# Editing a nanobody against a wasp odorant binding protein

A proline sits in a loop between glycines, offering its ring to any flat side chain that can reach it. It belongs to our target, putative odorant binding protein 72 from Nasonia vitripennis, and the binder is a 115-residue nanobody. Every structure and binding outcome here comes from computation, with nothing measured.

Target sequence: MLFFTVVLLFSSVCTATKEEEEFKSELAECKNLVGVTEDYVRDVFKSGLKGADEKFKCFIACLIQDSYKFNDGGVFDAERTIANDRGPAGLLRDYTNKALKACSNIKGYSECDAIFKVYKCMVENVEKLFNARNDRPSG

Starting nanobody: QVQLVESGGGLVQAGGSLRLSCAASGFAFILYHMYWYRQAPGKEREWVAAIDPFGNITEYADSVKGRFTISRDNAKNTVYLQMNSLKPEDTAVYYCYVYIRGDYWGQGTQVTVSA

Predicted structure:
Amino acid sequence: MLFFTVVLLFSSVCTATKEEEEFKSELAECKNLVGVTEDYVRDVFKSGLKGADEKFKCFIACLIQDSYKFNDGGVFDAERTIANDRGPAGLLRDYTNKALKACSNIKGYSECDAIFKVYKCMVENVEKLFNARNDRPSG
Amino acid sequence: QVQLVESGGGLVQAGGSLRLSCAASGFAFILYHMYWYRQAPGKEREWVAAIDPFGNITEYADSVKGRFTISRDNAKNTVYLQMNSLKPEDTAVYYCYVYIRGDYWGQGTQVTVSA
């Protein structure tokens, strides 16, 4: 997906501002590729993923690409997925890594379904781990 | 390529409010923590706030707790900083930040709080 964007940038002759400014985001590309609208995507996120159908699952999979690693049996591999998390140390990183490990035995009936199940598991587990540590969040 | 574009800075009187926005592109926004940092004249850049990929967990520097609120809209690839009860000490350039196997910073937006 990203290498198609680079190719498009080089294939255009100097209608300069348009081509120079059309570096597309993965969000826009994945919406177009899967055939979902911004309103639909927003509504599914606002619902806490309750409105997600197969199109939304594939939209998430398109955004995630190969960032979630799976073993040869199609089962989510949390340790390989964690390997590149070198962001600032702190509470957020700790909860994210714990949630990834808690989601380690997930597989699905398709690539889109497997990736979406991990993403949904992550959403649920990060919040759960935070609430269990902080009985009454201030906000 | 990763891009972070801040907006919403300006001049405001002490006690006032501003809302900063950071439009993100070129990466899988829904996977990453997002951060706000600031740099006052003559000082080192300092962390202000952070939010997890799902918008469920936030962290704040002690100097801004209770006054600032970080949020995100994953459908729009945008992170926000609502700044209330602003003080002259909040005067700084505010930066949006993400880590993706390396540091990525926005260009910054100036916030000036007059007494």
């Amino acid at each position: 997906m990203l290498f198609f964007t680079v190719v498009l940038l080089f294939s255009s002759v100097c209608t300069a501002t348009k081509e120079e400014e059309e570096f597309k985001s993965e969000l826009a590309e994945c919406k177009n590729l899967v055939g979902v609208t911004e309103d639909y995507v927003r509504d599914v996120f606002k619902s806490g993923l309750k409105g997600a159908d197969e199109k939304f699952k594939c939209f998430i999979a398109c955004l995630i690409q190969d960032s979630y690693k799976f073993n040869d049996g199609g089962v989510f591999d949390a340790e390989r997925t964690i390997a590149n998390d070198r962001g600032p140390a702190g509470l957020l990183r700790d909860y994210t890594n714990k949630a990834l490990k808690a989601c380690s035995n997930i597989k699905g009936y398709s690539e889109c379904d497997a990736i979406f199940k991990v993403y949904k598991c992550m959403v649920e587990n990060v919040e759960k781990l935070f609430n269990a540590r902080n009985d009454r969040p201030s906000g | 390529q990763v891009q972070l574009v801040e907006s919403g800075g300006g001049l405001v009187q002490a006690g006032g409010s501003l809302r900063l926005s950071c439009a993100a592109s070129g990466f899988a926004f829904i996977l990453y923590h997002m951060y706000w940092y600031r740099q006052a004249p003559g000082k080192e850049r300092e962390w202000v706030a952070a939010i997890d990929p799902f918008g469920n967990i936030t962290e704040y520097a002690d100097s801004v707790k209770g006054r600032f609120t970080i949020s995100r809209d994953n459908a729009k690839n945008t992170v926000y900083l609502q700044m209330n009860s602003l003080k002259p000490e909040d005067t700084a350039v505010y930066y949006c930040y993400v880590y993706i196997r390396g540091d990525y910073w926005g260009q910054g937006t100036q916030v000036t709080v007059s007494a």

Numbering runs sequentially along each chain, without an antibody scheme. Edits are always in the nanobody, and each variant is compared with the parent, the best design so far.

## G26Q

Is G26Q bad news for binding? Prediction: no, binding rises sharply.

In CDR1, glycine only grazes target S25 and E26. Glutamine hydrogen-bonds to S25 through both backbone and side chain. The pose also shifts and binder L31 settles against target F45, so the gain may extend beyond the new bonds. Q26 is carried forward.

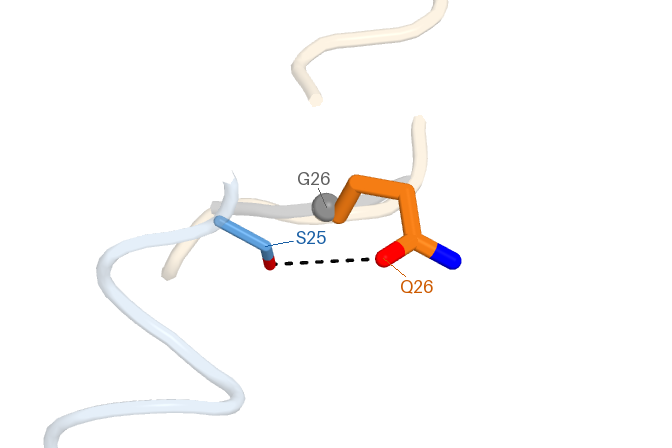
G26Q near target S25, with the old binder laid onto the new pose: old side chain gray, new orange, target residues blue. Dashes in these pictures mark polar contacts in a single prediction; the description keeps to bonds found in a majority of the models.

## I51L and F54M

After I51L and F54M, does the binder attach better? Prediction: no, it attaches less well.

Both sit in CDR2. Position 51 hardly reaches target L92 with either side chain, while methionine loses the packing of F54 on target V123. The missing ring is the likelier cause, though the edits come together. The parent stays.

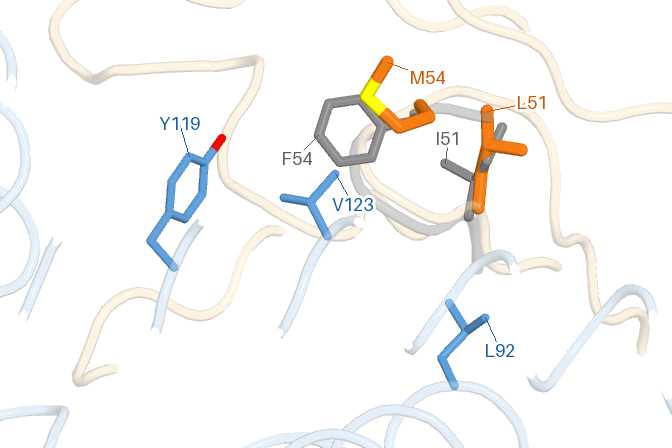
F54M and I51L with target L92, Y119 and V123.

## D52W

What does D52W do to recognition of the target? Prediction: recognition improves.

This CDR2 aspartate only brushes target L92 and V126. Tryptophan packs on target M122, V123 and V126, a greasy helical surface that plausibly suits a broad ring better than a charge. Binder H33 loses its hydrogen bond to target T96, but W52 still joins the parent.

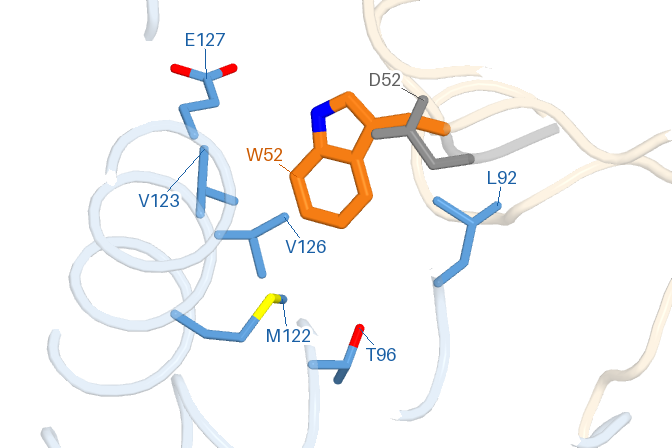
D52W with target L92, T96, M122, V123, V126 and E127.

## Y32L and Y99K

How do Y32L and Y99K change affinity? Prediction: they probably lower it greatly.

Y32 in CDR1 has little contact with target L63 and I64. Y99 in CDR3 lies on the target's R86, G87 and P88 and hydrogen-bonds to the R86 backbone. The variant has no reliable pose. Trading a ring for a positive charge beside arginine may hurt, but Y32L could too. Both are dropped.

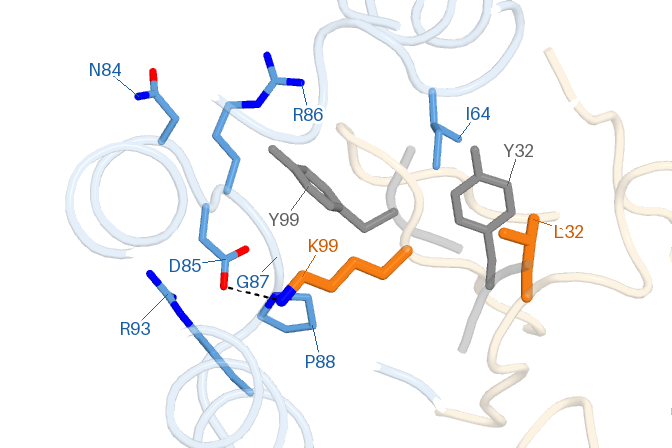
Y99K and Y32L with target I64, R86, G87 and P88.

## Y99W

Does Y99W make the binder stickier? Prediction: no, it is about equally sticky.

Tryptophan covers the same target loop, R86 to P88, without the tyrosine's backbone hydrogen bond. A broader ring may make up for that loss. The parent keeps Y99.

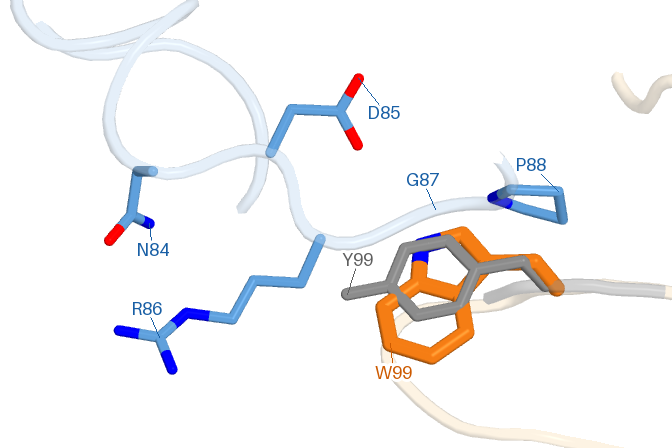
Y99W beside target N84 to P88.

## Y35I and W52R

Should Y35I and W52R go into affinity maturation? Prediction: no, they seem to undermine binding severely.

In the parent, Y35 of CDR1 rests on target P88, and W52 covers target M122, V123 and V126. With both rings gone, no convincing complex forms in the model. Arginine looks ill suited to that nonpolar patch, though the blame cannot be divided.

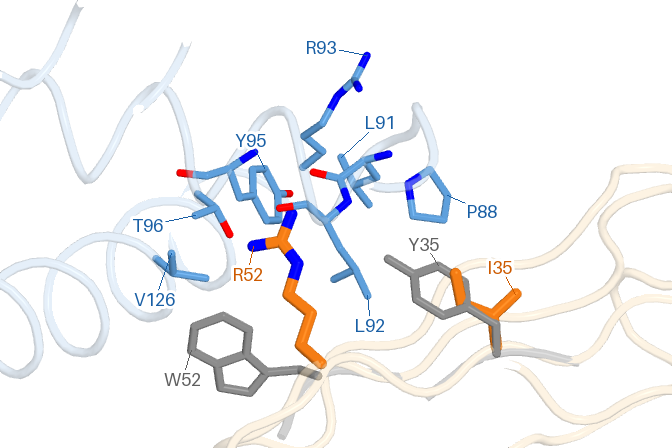
W52R and Y35I, laid onto the parent's pose, with target P88, L92 and V126.

## N56H

Does N56H spell trouble for binding? Prediction: yes, binding suffers badly.

N56 in CDR2 only skims target E127 and F130, yet histidine leaves the pose uncertain. Such light contacts do not explain the loss; perhaps the loop has no room for a bulkier residue. N56 stays.

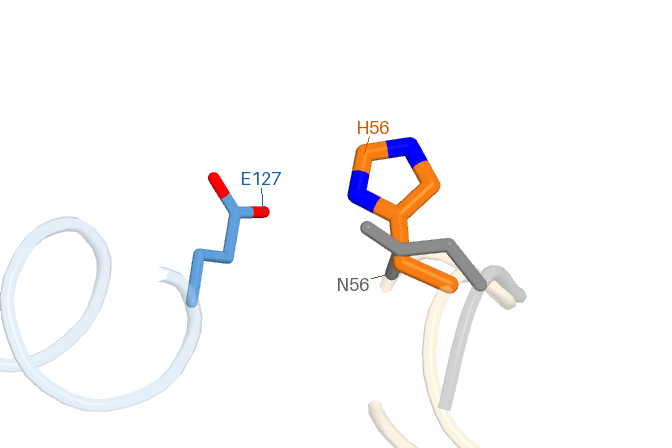
N56H, laid onto the parent's pose, near target E127.

## Q26H and L31W

With Q26H and L31W, does the binder hold on better? Prediction: no, far less well.

In this parent, Q26 is only just in touch with target S25, while L31, also in CDR1, nestles among target F45, L63 and Y119. The variant finds no dependable pose. Tryptophan may overfill that space, although Q26H may contribute. Neither is kept.

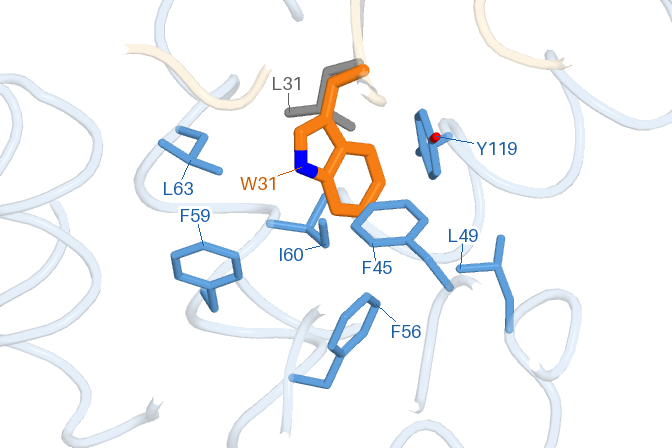
L31W, laid onto the parent's pose, among target F45, L63 and Y119.

## L31S

How does L31S affect recognition? Prediction: recognition suffers heavily.

Small, polar serine replaces the leucine that packs on target F45, L63 and Y119, and the pose becomes unreliable. This single edit shows that the position matters, and suggests it needs a hydrophobic side chain of about leucine's size. L31 stays.

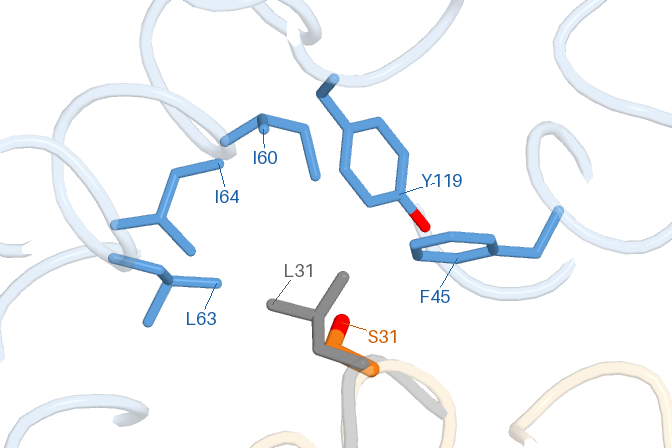
L31S, laid onto the parent's pose, with target F45, L63 and Y119.

## F54V

What happens to affinity with F54V? Prediction: it probably falls steeply.

Binder F54 bridges target F45 and V123, and with valine no trustworthy pose emerges. Taken with the methionine variant, this suggests that being hydrophobic is not enough and the ring's shape and reach matter. F54 is retained.

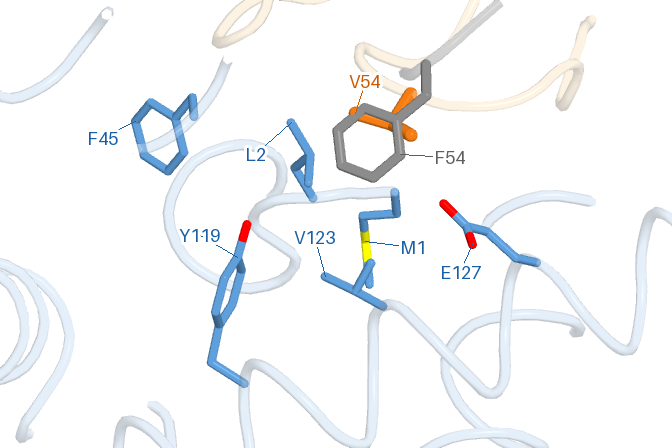
F54V with target F45, Y119 and V123.

## Y97F

Is the binder stickier with Y97F? Prediction: no, about the same.

Either ring at this CDR3 position packs on target P88, so the hydroxyl appears dispensable. The parent keeps Y97.

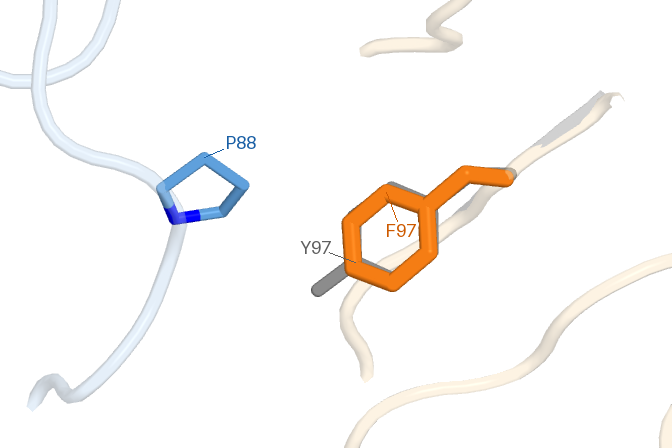
Y97F against target P88.

## F27T

Does F27T belong in a maturation round? Prediction: no, it seems to damage binding greatly.

Binder F27 in CDR1 scarcely meets target L27, yet threonine leaves no credible pose. That contact cannot account for the result; the ring may instead support the shape of CDR1. F27 stays.

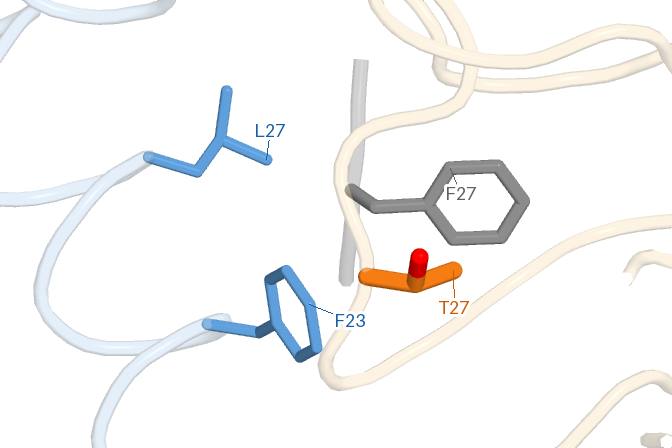
F27T with target F23 and L27.

## H33N and Y99W

Are H33N and Y99W bad news for binding? Prediction: no, binding rises.

In CDR1, asparagine packs on target L92 as histidine does. W99 again lies along target R86 to P88 without the backbone hydrogen bond. Since Y99W alone is neutral on this parent, the gain points to N33, by itself or in partnership with W99. The contacts do not show why. Both edits are carried forward.

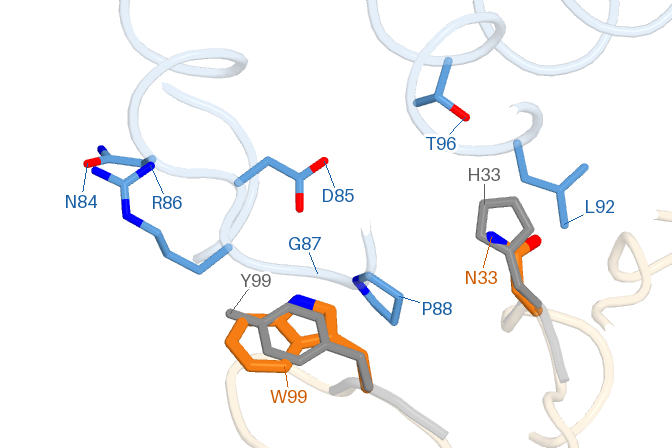
Y99W and H33N with target R86, G87, P88, L92 and T96.

## Y104D

Does the binder attach better after Y104D? Prediction: no, about as before.

Neither side chain at this CDR3 position keeps contact with the target, which probably explains why such a drastic change in chemistry passes unnoticed. The parent is unchanged.

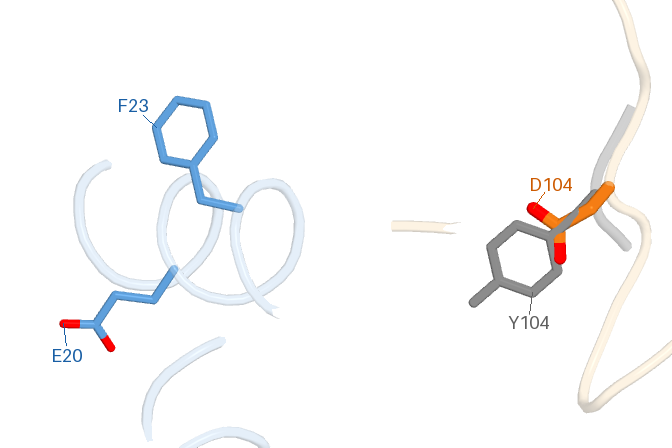
Y104D with target E20 and F23.

## Y97F alongside N33 and W99

What does Y97F do to recognition in this parent? Prediction: it looks essentially the same.

Phenylalanine once more takes over the tyrosine's packing on target P88, so the ring seems to be what counts here too. Y97 stays.

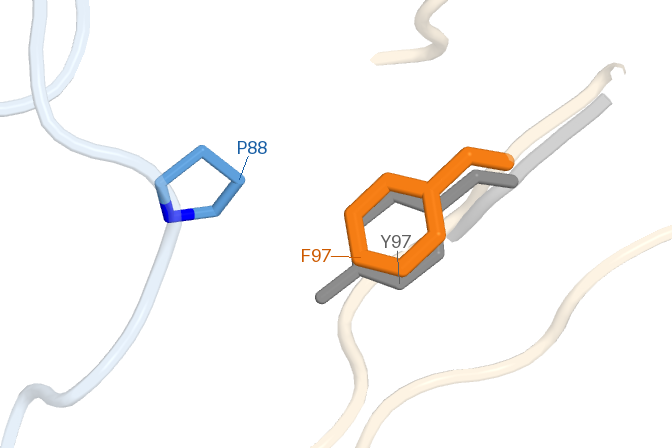
Y97F beside target P88.

## N56R

How does N56R change affinity? Prediction: it probably lowers it a great deal.

In this parent, N56 hydrogen-bonds to target E127. Arginine might seem a natural partner for glutamate, but it only grazes target E127 and F130, and binder W52 loses its own hydrogen bond to E127. As with histidine, a larger side chain seems to fit poorly. N56 stays.

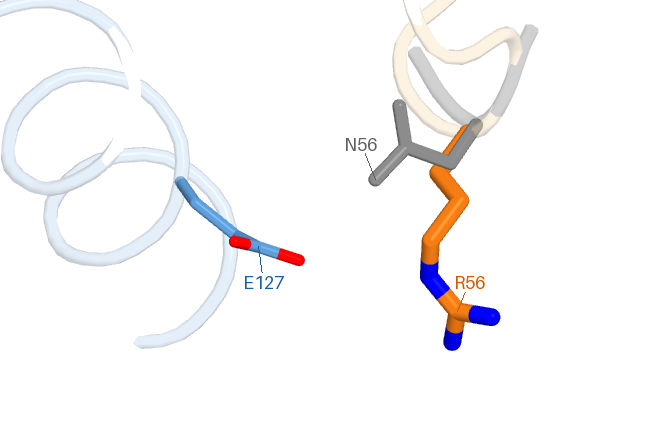
N56R near target E127.

## What this target wants

The best design carries G26Q, H33N, D52W and Y99W. It has a confidently modelled interface and is predicted to bind far better than the start.

Final nanobody: QVQLVESGGGLVQAGGSLRLSCAASQFAFILYNMYWYRQAPGKEREWVAAIWPFGNITEYADSVKGRFTISRDNAKNTVYLQMNSLKPEDTAVYYCYVWIRGDYWGQGTQVTVSA

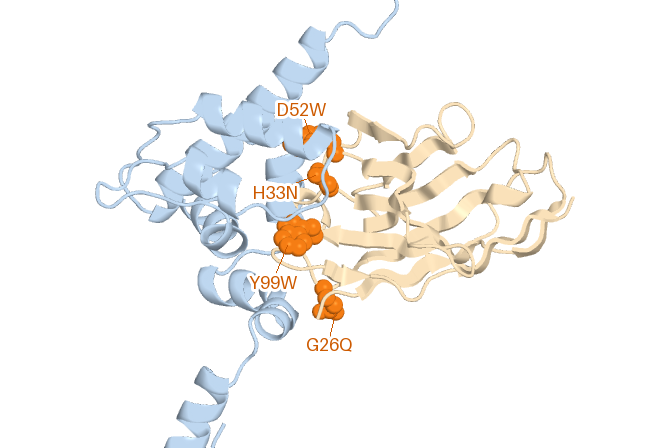
The final complex, target pale blue and binder pale orange, with side chains that differ from the start as orange spheres.

The predictions favor well-fitted hydrophobic side chains on the target's helices: binder L31 against F45, L63 and Y119, binder F54 across F45 and V123, and binder W52 on V123 and V126. Binder I30 and I57 add packing, though neither is varied.

On the target's proline loop, they favor rings at binder positions 35, 97 and 99. Tyrosine or phenylalanine serves at 97, and tyrosine or tryptophan at 99.

Polar positions appear to need the right size. Binder N56 shares target E127 with W52, and N33, paired with W99, is favored beside target L92. Binder E59 bonds to the target's L91 backbone and binder R101 forms a salt bridge with target E26, both untested by edits. Glutamine is favored over glycine at binder 26, although its bonds to target S25 do not persist.

The predictions argue against shrinking binder L31 or F54, enlarging N56, or swapping contact rings for charges. They also favor keeping binder F27, a reminder that a residue with little target contact is not always free to change.